# Reshaping a minibinder for the glycine cleavage system H protein

The target is the glycine cleavage system H protein from Gemmatimonadales, and the binder is an 86-residue miniprotein.

Target sequence: MCGSRSRRAPPPLDFGPVSVYSPPRTIFPGARVSNVPADLLYTTDHEYVMKTSDPAIVQVGITDYAQGELGDVVFVNLPTKGDKFGAHAVFGTIEAVKAVSELYSPLAGEVIEVNGALDANPAAVNTDPYGEGYLVKIRVTDAGEMGSLLSAEAYKKHIGE

Starting binder sequence: SRLGPGESREEIAERIEEELDRFRARLKNLIDIYIREMRDIYERFRRGEFRSPEEARREMEEAHEFFRYFLRALVERFEKKLERIL

Here is the predicted structure of the unmutated complex.
Amino acid sequence: MCGSRSRRAPPPLDFGPVSVYSPPRTIFPGARVSNVPADLLYTTDHEYVMKTSDPAIVQVGITDYAQGELGDVVFVNLPTKGDKFGAHAVFGTIEAVKAVSELYSPLAGEVIEVNGALDANPAAVNTDPYGEGYLVKIRVTDAGEMGSLLSAEAYKKHIGE
Amino acid sequence: SRLGPGESREEIAERIEEELDRFRARLKNLIDIYIREMRDIYERFRRGEFRSPEEARREMEEAHEFFRYFLRALVERFEKKLERIL
């Protein structure tokens, strides 16, 4: 499973596919510990799953850690309401100043809501990833598959925090 | 879907106006990102945080390349959205 990809060489005359900006990997002095809410579930690809009052419906977005690694988000490319995805299927992309990343569905299901605000305000992914910056809501095919997702503690271990 | 037959000129005009507002907002966001990046490079240069002026110029060129790329992408997406309305 491929997360964001880093590159430093600028394209001289080729305006082909998206150039992936290669960010410095140096941790700045005073780097913050990312916010990992205890009541969410996570993937190794830095998506979160937030349960709703309807047990068949979950909210999906990227973690505070992932938005920090991407930098300022410029485009969010999301699916259409009604689209169906298997677990780990690519459902969209995020294009940011530091990287371009694919978005992987944490669970098999159907998209029932797309966050339309992100077209005009992709920065919400940076400023409020767990709230206004959410990506989609999906109706899950099998809610029992949530048991395969990471707890907040397992996710913190995954990102070295 | 916005492709229903019998859509009035007023309904089409409203959809175009919405896309213009979204384009303006996206363009503003892109410009703000670019200016913030350029200011960061300038401030770091003033503080002596680069080993040479060439290092600072390299980072500026990367910022220019990102700005040019995303500006082109933004215009292309806007054109496609307008084509679907008209």
């Amino acid at each position: 499973m491929c997360g964001s990809r880093s590159r430093r060489a600028p394209p001289p005359l080729d305006f082909g596919p998206v150039s992936v900006y290669s960010p410095p990997r140096t941790i700045f002095p005073g780097a913050r510990v990312s916010n990992v809410p205890a009541d969410l579930l996570y993937t190794t690809d830095h998506e979160y799953v937030m349960k709703t009052s309807d047990p068949a419906i979950v909210q999906v977005g990227i973690t505070d850690y992932a938005q920090g690694e991407l930098g300022d988000v410029v485009f969010v490319n999301l699916p259409t309401k009604g689209d169906k995805f298997g677990a780990h299927a690519v459902f969209g992309t995020i294009e940011a100043v530091k990287a371009v990343s694919e978005l992987y569905s944490p669970l098999a299901g159907e998209v029932i809501e797309v966050n339309g605000a992100l077209d005009a305000n992709p920065a919400a992914v940076n400023t409020d990833p767990y709230g206004e910056g959410y990506l989609v809501k999906i109706r899950v095919t099998d809610a029992g598959e949530m048991g395969s997702l990471l707890s907040a503690e397992a996710y913190k271990k995954h990102i070295g925090e | 879907s916005r492709l229903g037959p019998g859509e009035s000129r007023e309904e089409i005009a409203e959809r175009i106006e919405e896309e213009l507002d979204r384009f303006r907002a996206r363009l503003k966001n892109l410009i703000d990102i670019y200016i913030r990046e350029m200011r960061d490079i300038y401030e770091r240069f003033r503080r002596g945080e680069f080993r040479s002026p060439e290092e600072a110029r390299r980072e500026m060129e990367e910022a220019h390349e990102f700005f040019r790329y995303f500006l082109r992408a933004l215009v292309e997406r806007f054109e496609k959205k307008l084509e679907r309305i008209l």

The binder starts with two helices against the target. The first lies along the target's Asp72, Asp119 and Ala120. The second covers its strand residues Val74, Phe75, Asn77 and Glu95 and reaches its Tyr21.

All structures and outcomes here are computed predictions of the interface, not measurements. Each step makes one or more swaps in the binder, starting from the best design so far.

## Step 1: Glycine at 29, methionine at 66, valine at 70

This variant has glycine in place of Asn29, methionine in place of Phe66 and valine in place of Phe70. Asn29 only grazes the target, Phe66 rests on the target's Tyr21, and Phe70 covers the target's Val74, Phe75 and Glu95.

Its predicted binding falls far below that of the starting design, and no reliable pose emerges. Removing two aromatic rings may strip away too much packing, and glycine may loosen the helix, but the effects cannot be separated.

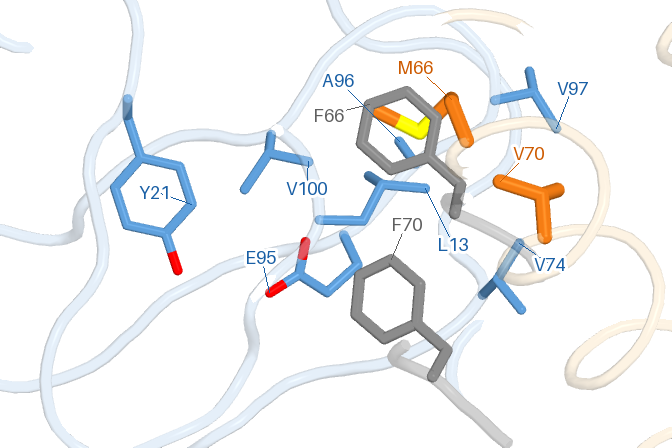
Methionine at 66 and valine at 70 near the target's Tyr21, Val74 and Glu95, with old side chains gray, new ones orange and target residues blue. The close-ups each come from a single predicted structure, whose polar contacts are dashed; only those that persist from model to model count as bonds in the text.

## Step 2: Tyrosine at 74

Tyrosine goes in place of the binder's Leu74, which packs against the target's Phe75.

For predicted binding, the swap is harmful. The binder has no dependable placement, perhaps because the larger ring crowds Phe75.

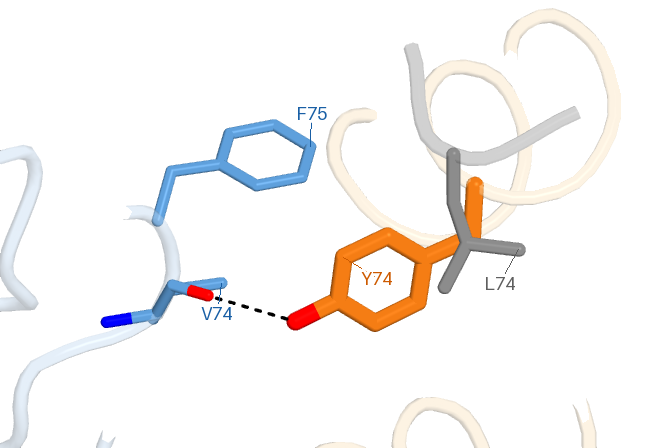
Tyrosine in place of Leu74, beside the target's Val74 and Phe75.

## Step 3: Asparagine at 26

Asparagine goes in place of Arg26, which lies against the target's Asp119, forms a salt bridge with it and hydrogen-bonds to its backbone.

The swap is classed as strongly affinity-enhancing in the prediction and is carried forward. The binder shifts, and Asn26 retains only the backbone hydrogen bond. A short amide may make that bond while letting the helix seat better, whereas an exposed salt bridge often contributes little.

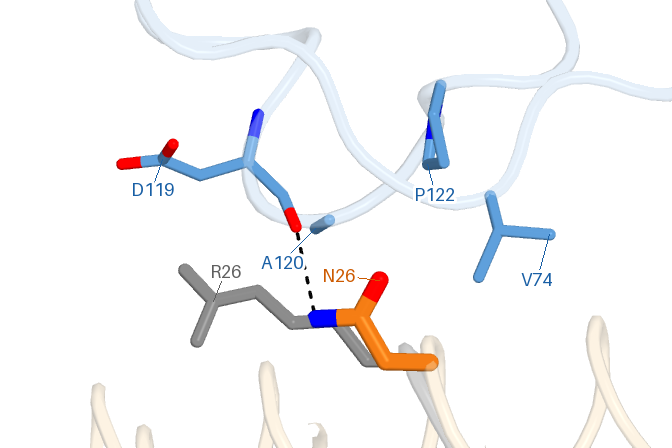
Asparagine in place of Arg26, near the target's Asp119, Ala120 and Pro122.

## Step 4: Isoleucine at 22, phenylalanine at 69

Next come isoleucine in place of Arg22, which leans on the target's Asp119, and phenylalanine in place of Tyr69, which leans on its Pro10.

The predicted effect is favorable, and both swaps are kept. In an adjusted pose, Ile22 touches the target's Ala120 as well as Asp119, Phe69 stays on Pro10, and the binder's Phe66 gains the target's Val74. Added nonpolar packing is a plausible cause, though neither swap can be credited alone.

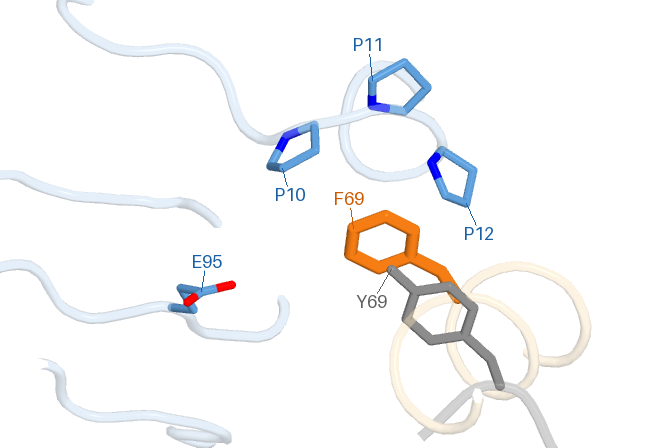
Phenylalanine in place of Tyr69, by the target's Pro10, Pro11 and Pro12.

## Step 5: Isoleucine at 29, tryptophan at 69

Isoleucine goes in place of Asn29, which now hydrogen-bonds to the backbone of the target's Val73. Tryptophan goes in place of Phe69, which packs on the target's Pro10.

The variant is predicted to underperform the best design so far by a wide margin, and its pose is uncertain. Isoleucine's side chain cannot make the hydrogen bond, and tryptophan may be too bulky. Either could be responsible.

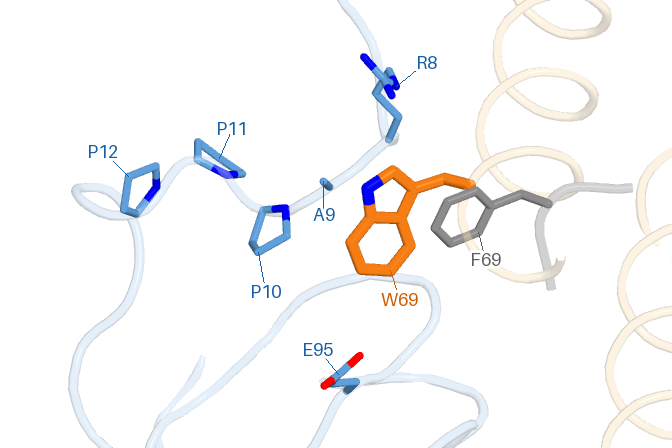
Tryptophan in place of Phe69, near the target's Ala9, Pro10 and Pro12.

## Step 6: Arginine at 25, glutamine at 36, tyrosine at 77

This step puts arginine in place of Ala25, glutamine in place of Arg36 and tyrosine in place of Arg77. Ala25 sits against the target's Ala120, and Arg36 pairs with its Asp72. Arg77 lies on the target's Phe75, hydrogen-bonds to its Asn77 and forms a salt bridge with its Glu95.

For expected binding, the combination is very harmful, leaving no trustworthy pose. It removes two charge pairs and puts a long side chain where a methyl group fitted, and any of these changes might matter.

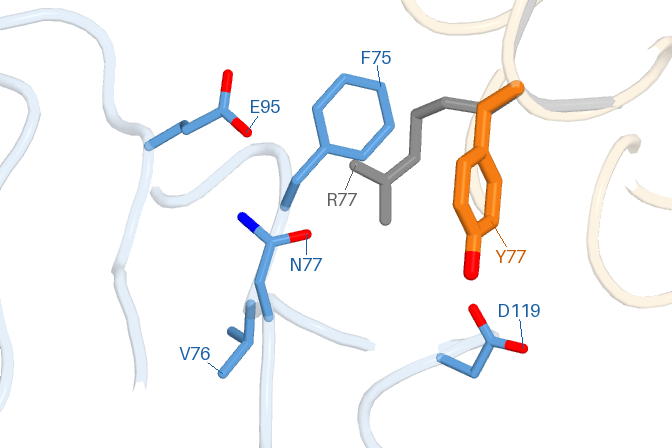
Tyrosine in place of Arg77, overlaid on the earlier pose, with the target's Phe75, Asn77 and Glu95.

## Step 7: Arginine at 22, glutamate at 33

Arginine returns in place of Ile22, which touches the target's Asp119 and Ala120. Glutamate goes in place of Ile33, which packs against its Asp72.

The prediction classes this pair as severely affinity-reducing, with no settled pose. Earlier designs dock with Arg22, so suspicion falls more on Glu33, whose negative charge would face Asp72.

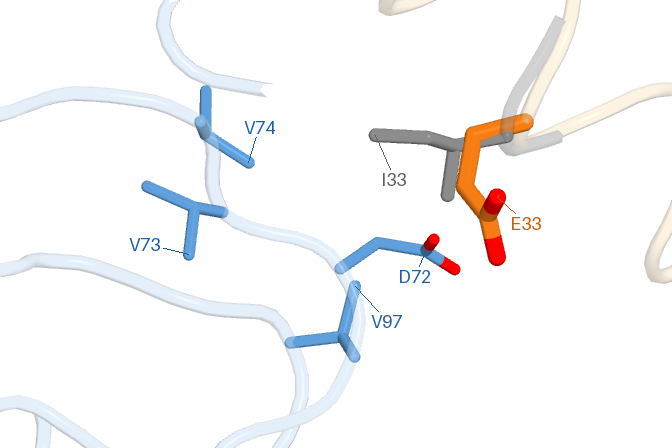
Glutamate in place of Ile33, overlaid on the earlier pose, near the target's Asp72, Val73 and Val74.

## Step 8: Arginine at 70

Arginine goes in place of Phe70, whose ring spans the target's Val74, Phe75 and Glu95.

The computed effect is strongly unfavorable, and the complex cannot be modelled with confidence. Although arginine could in principle pair with Glu95, this position appears to need a broad nonpolar surface. That reading also fits the valine variant of step 1.

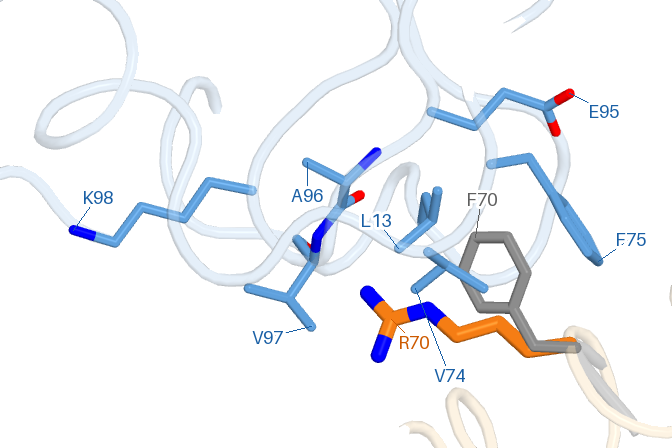
Arginine in place of Phe70, overlaid on the earlier pose, among the target's Val74, Phe75, Glu95 and Val97.

## Step 9: Leucine at 69, alanine at 77

Leucine goes in place of Phe69, on the target's Pro10. Alanine goes in place of Arg77, which contacts the target's Phe75, Asn77 and Glu95.

Predicted binding lags far behind the best design so far, and no convincing pose is found. Alanine cannot supply arginine's reach, charge or hydrogen bonding, although the lost ring at 69 may share the blame.

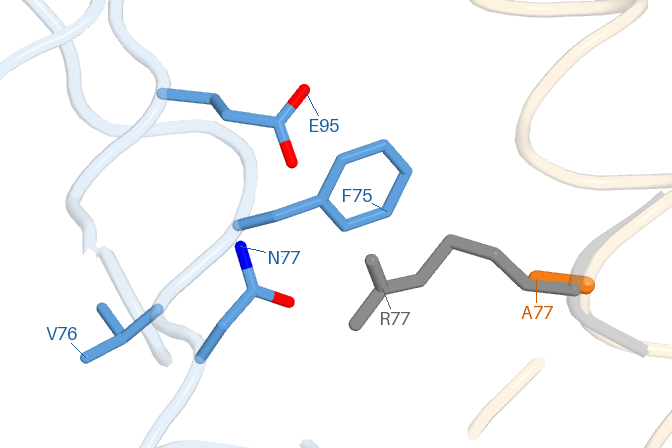
Alanine in place of Arg77, overlaid on the earlier pose, opposite the target's Phe75, Asn77 and Glu95.

## Step 10: Tyrosine at 33

Tyrosine goes in place of Ile33, the binder residue packed against the target's Asp72.

This single swap is very harmful to predicted binding and leaves the placement unresolved. Taken with step 7, it suggests that the spot suits a compact, uncharged side chain.

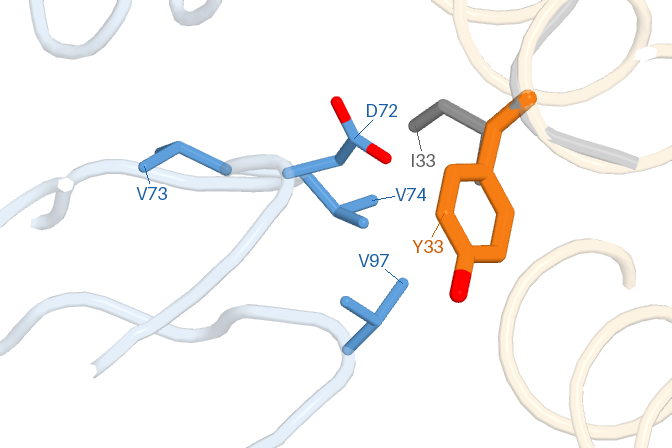
Tyrosine in place of Ile33, overlaid on the earlier pose, near the target's Asp72, Val74 and Val97.

## Step 11: Isoleucine at 66, arginine at 73, alanine at 74

The second helix receives isoleucine in place of Phe66, arginine in place of Ala73 and alanine in place of Leu74. Phe66 touches the target's Val74 and Val97, while the other two touch its Phe75.

The set is classed as affinity-enhancing in the prediction, and all three swaps are carried forward. Ile66 retains Val97, Arg73 lies on Phe75 and forms a salt bridge with the target's Glu95, and Ala74 only brushes Phe75. As the pose shifts, the binder's Leu30 meets the target's Val74, and the binder's Glu19 no longer sits near the like charge of the target's Asp119. Smaller side chains and better charge pairing may both help, but no swap is tested alone.

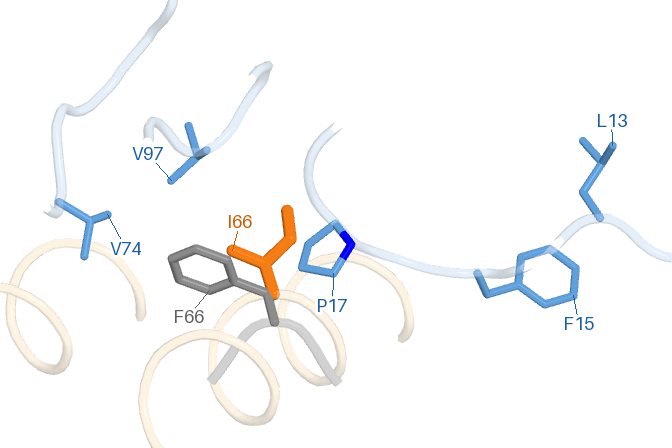
Isoleucine in place of Phe66, near the target's Phe15, Pro17, Val74 and Val97.

## Step 12: Leucine at 66

Leucine goes in place of Ile66, which rests on the target's Val97.

No appreciable effect on binding is predicted, and Ile66 stays. Leucine reaches the same valine from a shifted pose, suggesting that the branching of this nonpolar side chain matters little.

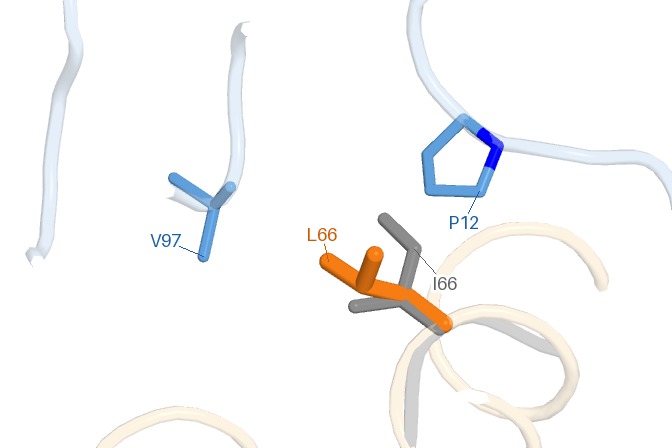
Leucine in place of Ile66, with the old binder overlaid on the new pose, near the target's Pro12 and Val97.

## Step 13: Valine at 25, asparagine at 66, methionine at 77

Here valine goes in place of Ala25, asparagine in place of Ile66 and methionine in place of Arg77. The old residues contact the target's Ala120, its Val97, and its Phe75 and Asn77, respectively.

The variant's predicted binding is far poorer than that of the best design so far. Val25 hardly reaches Ala120, Asn66 hydrogen-bonds to the backbone of Val97, and Met77 keeps Phe75 but loses the bond to Asn77. The shifted binder also loses the hydrogen bonds from its Asn26 and Asn29 to the target's backbone, and its Glu37 approaches the target's Asp72. The new bond, and a new contact between Phe69 and the target's Ala9, apparently cannot offset these costs.

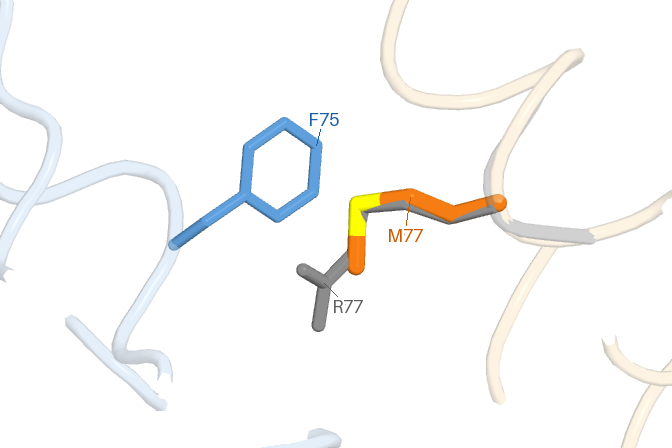
Methionine in place of Arg77, with the old binder overlaid on the new pose, beside the target's Phe75.

## Step 14: Alanine at 26, glutamate at 29

Alanine goes in place of Asn26 and glutamate in place of Asn29. These asparagines hydrogen-bond to the target's backbone at Asp119 and Val73, respectively.

For modelled binding, the pair is harmful. Ala26 makes no lasting contact, and Glu29 merely skims the target's Val73 and Ala123. Losing both hydrogen bonds is the likely cause.

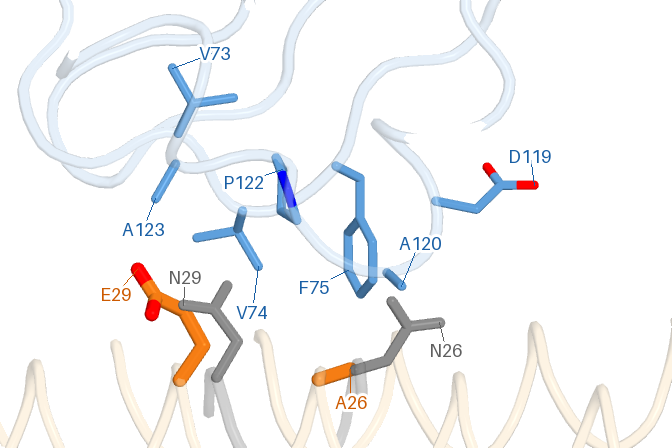
Alanine at 26 and glutamate at 29, facing the target's Val73, Asp119 and Ala123.

## Step 15: Arginine at 65

Arginine goes in place of Glu65, which only lightly touches the target's Phe15.

The swap is classed as affinity-neutral in the prediction and is not kept. The pose moves and Arg65 packs on the target's Pro17, but this contact at the rim seems to add little.

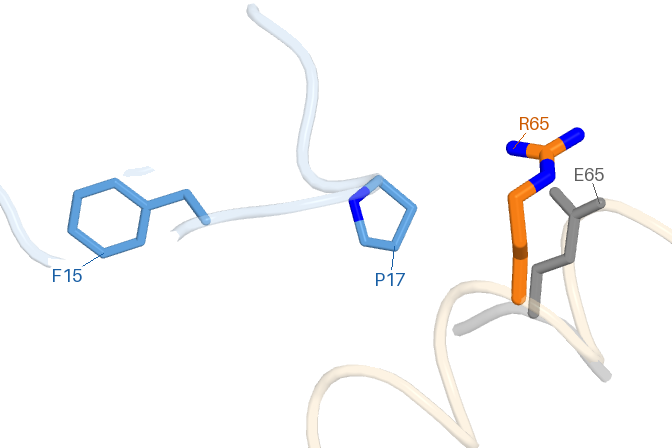
Arginine in place of Glu65, near the target's Phe15 and Pro17.

## Step 16: Aspartate at 26, phenylalanine at 30

Aspartate goes in place of Asn26, which bonds to the backbone of the target's Asp119. Phenylalanine goes in place of Leu30, which packs on its Val74.

The predicted effect is strongly unfavorable. The binder moves, Asp26 ends up against the target's Phe75, and Phe30 finds no steady partner. Ile22 and Ala25 leave the target's Ala120, and Asn29 loses its backbone bond, though Phe69 picks up the target's Pro12. Aspartate lacks the amide's hydrogen-bond donor and may be repelled by Asp119, while the ring at 30 may not fit.

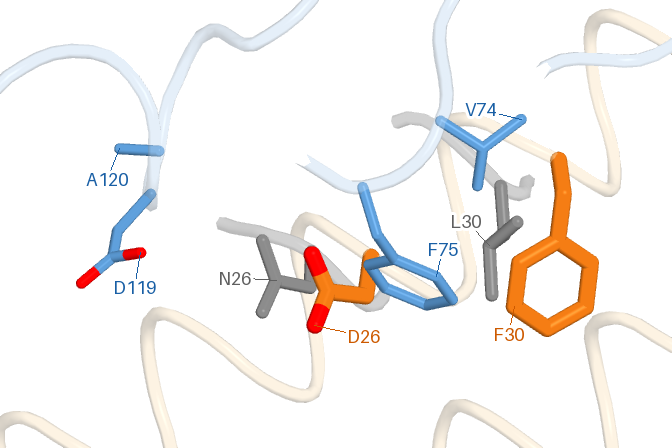
Aspartate at 26 and phenylalanine at 30, near the target's Val74, Phe75, Asp119 and Ala120.

## The resulting design

The best design overall comes from step 11. It carries Ile22, Asn26, Ile66, Phe69, Arg73 and Ala74, has a confidently modelled interface, and is predicted to bind far better than the start.

Final binder sequence: SRLGPGESREEIAERIEEELDIFRANLKNLIDIYIREMRDIYERFRRGEFRSPEEARREMEEAHEIFRFFLRRAVERFEKKLERIL

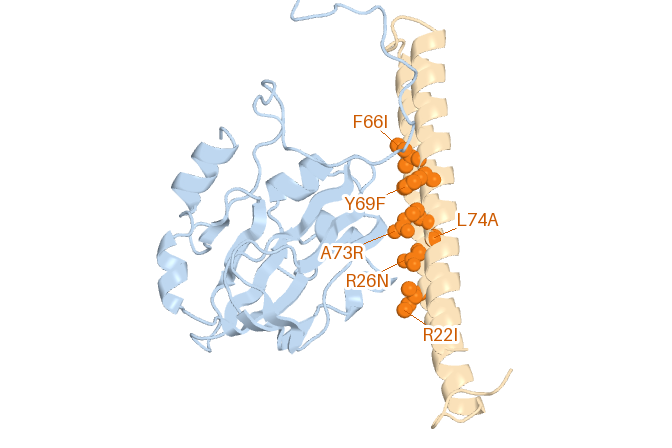
The whole final complex, with the target pale blue, the binder pale orange and side chains that differ from the start as orange spheres.

## What this target wants from a binder

The predictions favor a nonpolar center. The binder's Phe70 spreads over the target's Val74, Phe75, Glu95, Ala96 and Val97. Around it, Leu30 meets Val74, isoleucine or leucine at 66 meets Val97, and Phe69 meets Pro17.

On the first helix, they favor short neutral amides at 26 and 29, which bond to the target's backbone at Asp119 and Val73. Ile22 and a small Ala25 cover the target's Ala120, and compact Ile33 lies against its Asp72.

Arginines suit the edges: binder position 36 pairs with the target's Asp72, position 73 pairs with its Glu95, and position 77 lies on its Phe75 while bonding to its Asn77. Support for these comes only from contacts and combined swaps.

Single swaps argue against arginine at 26 or 70 and tyrosine at 33 or 74. Less certainly, the predictions disfavor acidic side chains facing the target's Asp72 or Asp119, and swaps that give up the two backbone hydrogen bonds or the binder's Arg77.